# Nanobody mutations at the interface with a Sulfobacillus truncated hemoglobin

The target was the group 1 truncated hemoglobin from Sulfobacillus.

Target sequence: MSYESTPTLYEKYGAAIDRVVSLFYQKVLDDKDLQPFFLGVNMDRQKKHMSAFITYALGGPNNYNGKNMEAAHRKLKITDHHFDAVSKHLSDSLEQFSVEDSDRMIILSTIERLREAIVGV

Starting nanobody, numbered sequentially along the chain: QVQLQESGGGLVQAGGSLRLSCAASGSTSDIVVMGWYRQAPGKLRELVAAITDVGITKYADSVKGRFTISRDNAKNTVYLQMNSLKAEDTAVYYCNARALKNGRLDQYWGQGTQVTVSS

Here is the predicted structure of the unmutated complex.
């Protein structure tokens, strides 16, 4: 059996996070099923919030508060379909910035663990 | 530390099927991705299929529709069902696991199991 210790995901991808998030929201805002949730929303703040979340999920500095995730989505009536679409757009955005398949799967699994806090709250 | 034990490789005729298994043992609670890579002689090791502890999957384009990965989280075991096998699938198949703890990503490999597809 062999063992390799690798860099953290933040060490590998931290410089690209803001650009990945920008592309992510471009895809989200082009999605007819997701657009209504963002009508009138300050997208600069949304991007900063998501960048901070992704930074923490990759093992970087913690500038994110997980408790706000449930509160931020309360009363929005987010469905599994909406969550799946968001996850797909994030996956596609990571792929376009050449994030390796296995690293992308880890990032998406971190997002997937949020489903219970977001869907149906 | 994580140890990976593969089984299920062998010789099969083209068009046939095999089922690979990989059991993880040791410090398994932090494993987030398990899967299979393969390496044919003279070629680079390539991802075949992977699955996360929450069920997200990825397949190489060359195996989509023929191979299915599944995972039993209680047993820390991943399975690869390989159908409609082709000569091009001949390779050593390696189990792989990735563990994430405190931001640190560690990777573990099995010893490999030979799959040979004859015409």
């Amino acid at each position: 059996m062999s063992y390799e210790s690798t860099p953290t995901l933040y060490e590998k991808y931290g410089a690209a996070i803001d650009r990945v998030v920008s592309l992510f929201y471009q895809k989200v805002l082009d999605d007819k099923d997701l657009q209504p949730f963002f009508l009138g929303v300050n997208m600069d703040r949304q991007k900063k919030h998501m960048s901070a979340f992704i930074t923490y999920a990759l093992g970087g500095p913690n500038n994110y508060n997980g408790k706000n995730m449930e509160a931020a989505h309360r009363k929005l009536k987010i469905t599994d379909h909406h969550f799946d679409a968001v996850s797909k757009h994030l996956s596609d955005s990571l792929e376009q910035f050449s994030v390796e398949d296995s690293d992308r799967m880890i990032i998406l699994s971190t997002i997937e663990r949020l489903r219970e806090a977001i869907v149906g709250v | 530390q994580v140890q990976l034990q593969e089984s299920g490789g062998g010789l099969v005729q083209a068009g046939g099927s095999l089922r690979l298994s990989c059991a993880a043992s040791g410090s398994t609670s932090d494993i987030v991705v398990m899967g299979w890579y393969r390496q044919a002689p003279g070629k680079l090791r390539e991802l075949v299929a992977a699955i996360t502890d929450v069920g997200i999957t990825k397949y190489a384009d060359s195996v989509k529709g023929r191979f299915t990965i599944s995972r039993d989280n209680a047993k820390n075991t991943v399975y690869l069902q390989m159908n409609s096998l082709k000569a091009e699938d001949t390779a050593v198949y390696y189990c792989n696991a990735r563990a994430l703890k405190n931001g640190r990503l560690d990777q573990y490999w099995g010893q490999g199991t030979q799959v040979t597809v004859s015409s």

Every structure and binding outcome described here was predicted by computation, and none was measured.

## CDR2 and the tip of CDR3

With Ile56→Trp in the binder's CDR2, predicted binding suffered severely. Ile56 had rested against the target's Leu108, whereas the mutant could not be placed on the target with confidence. The indole ring may have been a poor fit for a site that suited a compact, branched side chain.

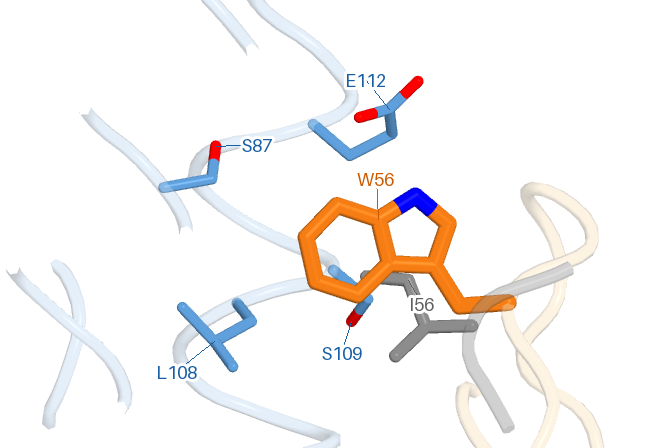
Ile56→Trp near target Leu108, Ser109 and Glu112, with the old side chain in gray, the new one in orange and target residues in blue. In every panel, a dashed line is a polar contact in that particular model; a bond that most other predictions lack is treated as absent in the text.

Given Ala50→Thr, also in CDR2, the mutant was expected to fall far short of the parent sequence in binding. The alanine methyl had touched target Met105, and no reliable complex emerged with threonine. Its added bulk and hydroxyl group were probably hard to accommodate against the nonpolar methionine.

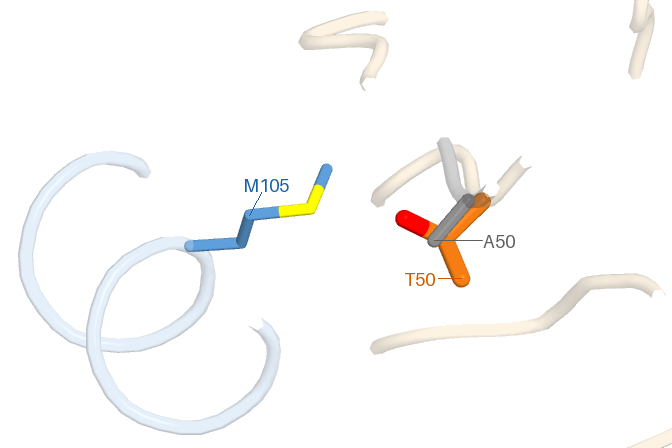
Ala50→Thr beside target Met105.

Gly103→Asn was modeled in CDR3 and appeared to leave binding essentially unaffected. Glycine had only grazed target Thr8, Leu9 and Gly59, while asparagine packed against Gly59. The binder's Arg104 gained contact with target Thr8 and a salt bridge to Glu11. However, binder Leu105 and Asp106 lost hydrogen bonds to target Thr6 and Ser5, respectively, and binder Arg98 no longer packed on target Ser102. These gains and losses may have canceled, and glycine was retained.

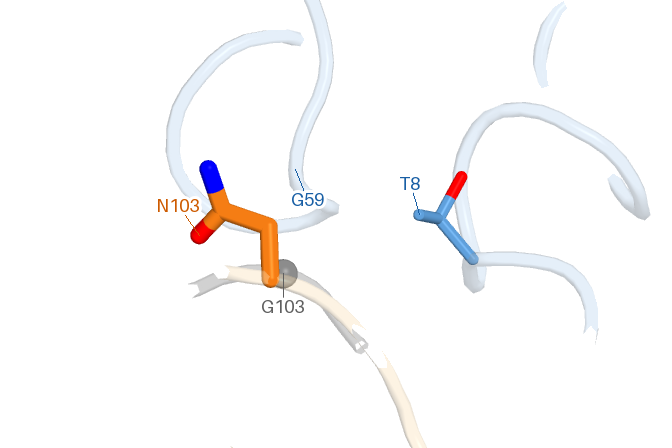
Gly103→Asn with target Thr8 and Gly59.

In the case of Asp53→Gly in CDR2, predicted binding dropped sharply. Asp53 had formed a salt bridge with target Arg113, and the mutant had no dependable binding geometry. Glycine removed the carboxylate and would also have made the loop more flexible, either of which could explain the loss.

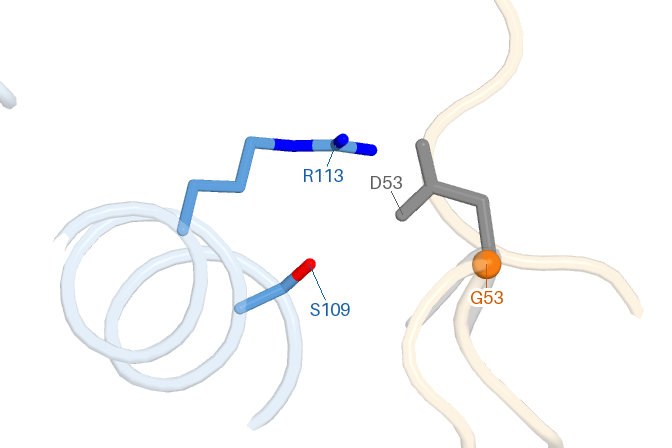
Asp53→Gly with target Ser109 and Arg113.

With Ile56→Ser, the mutant was expected to bind much more weakly than the parent sequence. Its position on the target was uncertain, and a small polar serine offered little to replace the packing of isoleucine on target Leu108. Together with the tryptophan result, this suggested that the site needed a hydrophobic side chain of moderate size.

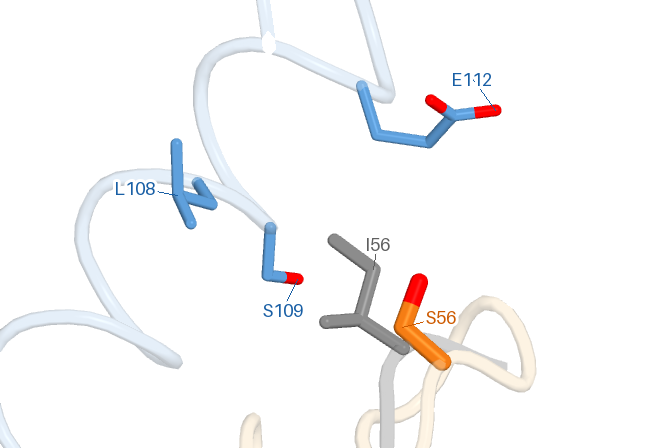
Ile56→Ser near target Leu108, Ser109 and Glu112.

## The target's N-terminal segment and the helix around Leu108

Modeling of Asp106→Glu in CDR3 indicated enhanced binding. Asp106 had packed against target Tyr3 and hydrogen-bonded to Ser5, but the longer glutamate made no persistent contact with the target. The binder's Arg104 gained packing on target Thr8 and a salt bridge to Glu11, while binder Leu105 lost contact with target Ile106.

Releasing the target's N-terminus may have let CDR3 settle more favorably. The same Arg104 contacts had appeared with Gly103→Asn without a net benefit, however, so they did not fully explain the result. Glu106 was carried forward in the new parent sequence.

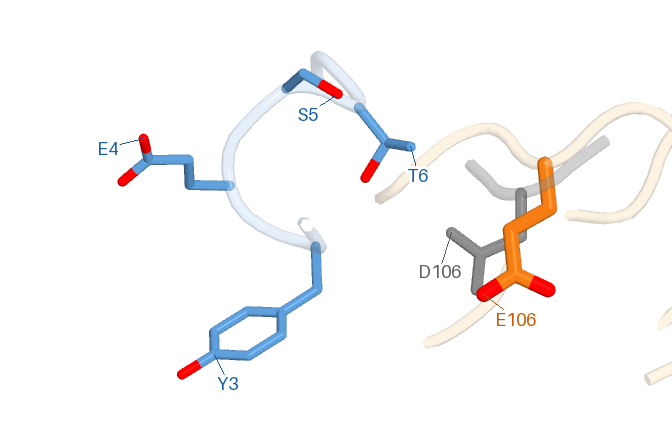
Asp106→Glu near target Tyr3, Glu4, Ser5 and Thr6.

For Val32→Trp in CDR1, predicted binding deteriorated greatly. Val32 had made a hydrophobic contact with target Ile106, and no trustworthy arrangement was found for the mutant. The much larger ring may have disturbed the way CDR1 lay against this target helix.

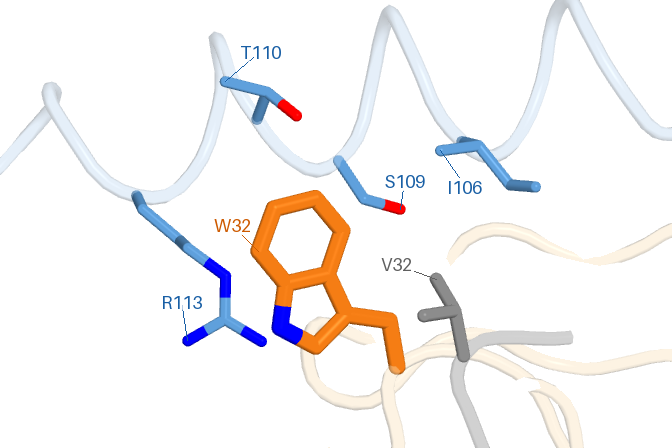
Val32→Trp with target Ile106, Ser109, Thr110 and Arg113.

When Ile56→Trp was tested alongside Glu106, the mutant was expected to bind far less well than the parent sequence. The contact between isoleucine and target Leu108 again gave way to a complex that could not be modeled reliably. The altered CDR3 evidently did not make room for, or compensate for, tryptophan in CDR2.

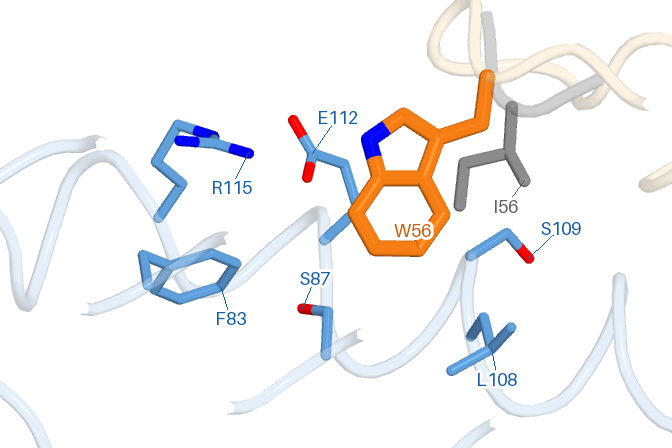
Ile56→Trp among target Phe83, Ser87, Leu108, Glu112 and Arg115.

The model of Gly103→Tyr in CDR3 pointed to greatly enhanced binding. In this parent sequence, glycine had only brushed target Pro7, Thr8 and Leu9. Tyrosine packed against Thr8 and Gly59, which lie in separate loops of the target, and the binder's Val54 gained contact with target Arg113.

A broad aromatic ring can lie flat against the exposed backbone of a glycine, and here it plausibly covered surface that had gone unused. Asparagine had reached Gly59 but had not packed on Thr8, suggesting that spanning both loops mattered, although it had been tested before Glu106 was introduced. Tyr103 joined Glu106 in the parent sequence.

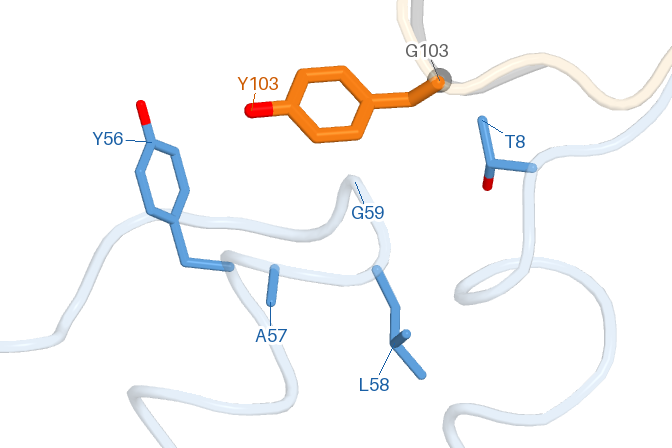
Gly103→Tyr with target Thr8, Tyr56, Ala57, Leu58 and Gly59.

## CDR1 and CDR2 along the target helix

With Ile56→Trp in the Tyr103/Glu106 background, predicted binding suffered heavily. This time the complex could be modeled: tryptophan kept the contact with target Leu108 and extended to Ser87, and binder Lys58 gained a salt bridge to target Asp101. These additions did not account for the decline, but the outcome was consistent with a preference for the shape of isoleucine.

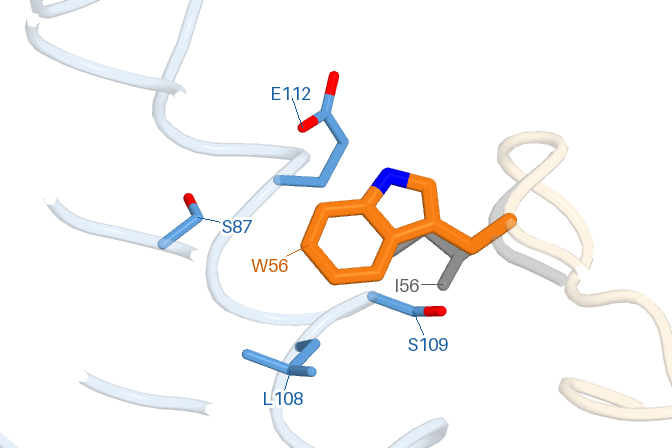
Ile56→Trp with target Ser87, Leu108, Ser109 and Glu112.

Given Val32→Trp in the same background, the mutant was expected to fall short of the parent sequence in binding. Valine had touched only target Ile106, whereas tryptophan also reached Ser109, Thr110 and Arg113. The added neighbors were polar, and covering them with a largely nonpolar ring may have cost more in lost hydration than it returned in packing.

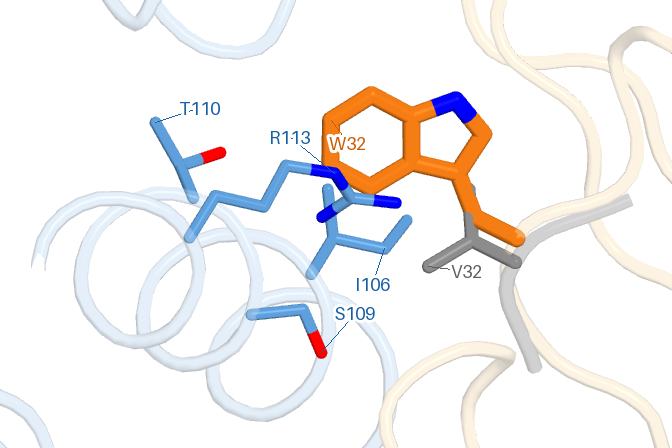
Val32→Trp beside target Ile106, Ser109, Thr110 and Arg113.

Val54→Tyr in CDR2 appeared, in the model, to leave binding about the same. Both side chains packed against target Ser109, Glu112 and Arg113, and the hydrogen bond to Ser109 passed from binder Thr52 to binder Asp53. The long, flexible glutamate and arginine side chains probably accommodated the ring without gaining from it. Valine was kept.

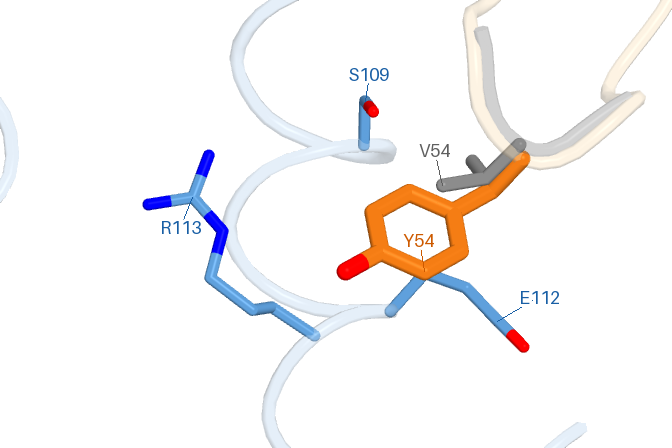
Val54→Tyr with target Ser109, Glu112 and Arg113.

## CDR3 and the surface around target Ser102 and Met105

As for Leu105→Ala in CDR3, predicted binding was largely unaffected. Leu105 had hydrogen-bonded through its backbone to target Thr6 and Pro7 and packed against Leu9, while alanine made only marginal contacts. Elsewhere, binder Tyr103 gained a backbone hydrogen bond to target Leu9. Binder Arg98 formed a salt bridge with target Asp103, although it also approached the like charge of target Lys12. These adjustments may have offset the loss, and leucine remained in the parent sequence.

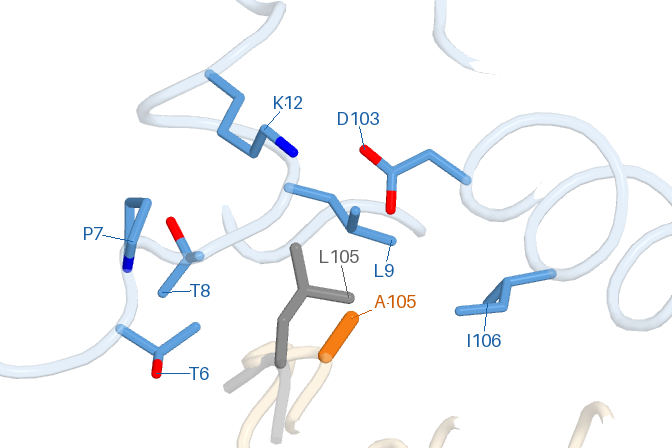
Leu105→Ala near target Thr6, Pro7, Leu9, Asp103 and Ile106.

With Arg98→Tyr in CDR3, the mutant was expected to bind less well than the parent sequence. Arginine had both packed against and hydrogen-bonded to target Ser102, and tyrosine kept only the packing. The backbone hydrogen bond between binder Leu105 and target Pro7 was also lost. Binder Tyr103 gained a backbone hydrogen bond to target Leu9 and contact with Leu58, and binder Ile56 reached target Ser109, but these apparently did not compensate. A flexible, positive hydrogen-bond donor probably suited Ser102 and its acidic neighbors better than a neutral ring.

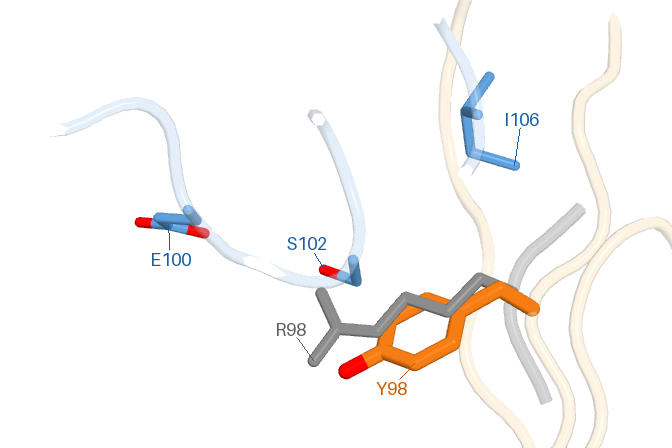
Arg98→Tyr with target Glu100, Ser102 and Ile106.

Val33→Leu was modeled in CDR1 and seemed to make little difference to binding. Leucine preserved the hydrophobic contacts with target Met105 and Ile106 and extended to Ser102. Meanwhile, binder Arg98 lost its packing on Ser102, and binder Thr52 lost its hydrogen bond to target Ser109. The longer side chain appeared to trade contacts with its neighbors, and it was not adopted.

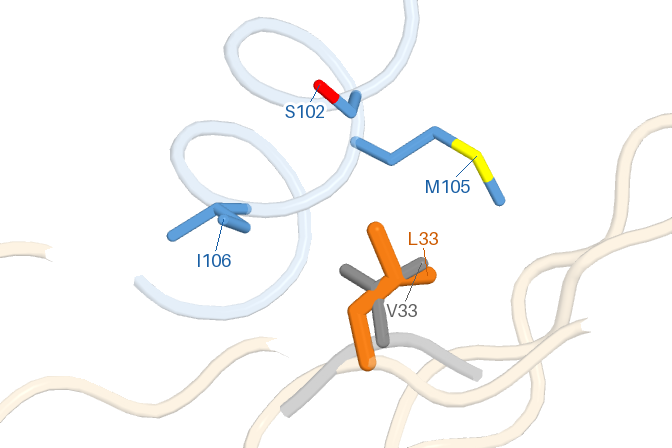
Val33→Leu with target Ser102, Met105 and Ile106.

In the case of Thr52→Arg in CDR2, predicted binding was severely impaired. Threonine had packed against target Met105 and Ser109 and hydrogen-bonded to the latter, whereas the mutant yielded no credible complex. A long, charged arginine was probably unable to fit where a short side chain had sat close against the helix.

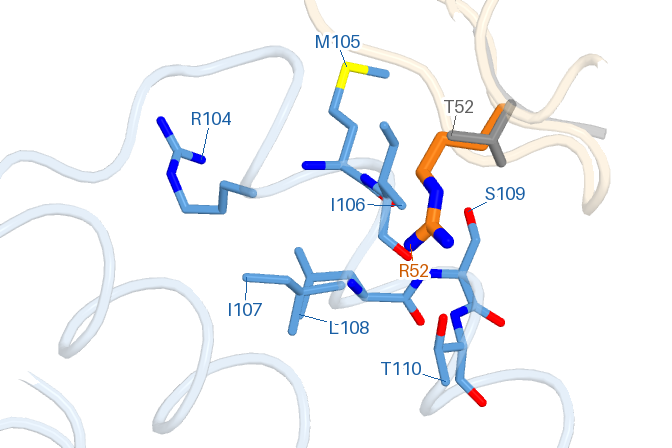
Thr52→Arg, laid onto the pose of the parent sequence, near target Met105, Ile106, Leu108 and Ser109.

Given Lys58→Ile in CDR2, the mutant was expected to bind more weakly than the parent sequence. Both residues packed against target Asp101 and Met105, and the mutation removed a potentially repulsive approach to the target's Arg104. The contacts therefore did not explain the decline. One possibility was that lysine's charge complemented Asp101 even without a steady salt bridge, while isoleucine placed a nonpolar group beside the carboxylate.

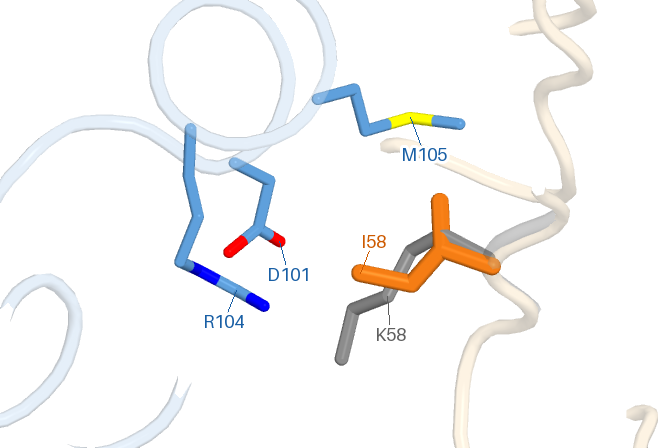
Lys58→Ile with target Asp101, Arg104 and Met105.

## Interface requirements

The best design overall carried Gly103→Tyr/Asp106→Glu. Its interface was modeled with confidence, and it was predicted to bind far better than the starting nanobody.

Final sequence: QVQLQESGGGLVQAGGSLRLSCAASGSTSDIVVMGWYRQAPGKLRELVAAITDVGITKYADSVKGRFTISRDNAKNTVYLQMNSLKAEDTAVYYCNARALKNYRLEQYWGQGTQVTVSS

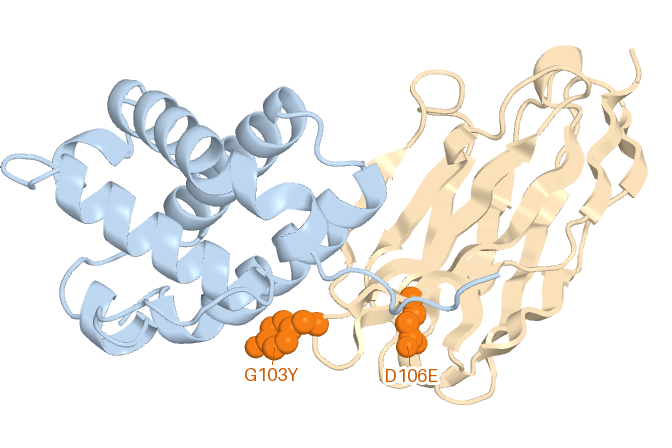
The final complex, with the target in pale blue, the binder in pale orange and the side chains that differ from the start as orange spheres.

The predictions favored a close fit of compact side chains along the target helix from Asp101 to Arg113. Binder Val32, Val33, Ala50 and Ile56 covered the hydrophobic target residues Met105, Ile106 and Leu108, while binder Thr52 supplied a hydrogen bond to target Ser109. Charged binder residues suited the ends of this patch, with Asp53 paired with target Arg113, Arg98 bonded to Ser102 and Lys58 beside Asp101.

At the target's loops, the predictions favored an aromatic residue at binder position 103, spanning target Thr8 and Gly59. Glutamate was preferred to aspartate at binder position 106, where it accompanied a salt bridge from binder Arg104 to target Glu11, and direct contact with target Tyr3 and Ser5 appeared dispensable. Binder positions 33, 54 and 105 tolerated leucine, tyrosine and alanine, respectively, without predicted benefit.

The models argued against added bulk at binder positions 32, 50, 52 and 56, a small polar residue at 56, and removal of the charges at 53, 58 and 98. Additional contacts alone were a poor guide: a large ring improved predicted binding where the binder had scarcely touched the target, but gave no benefit where side chains already fitted against the helix.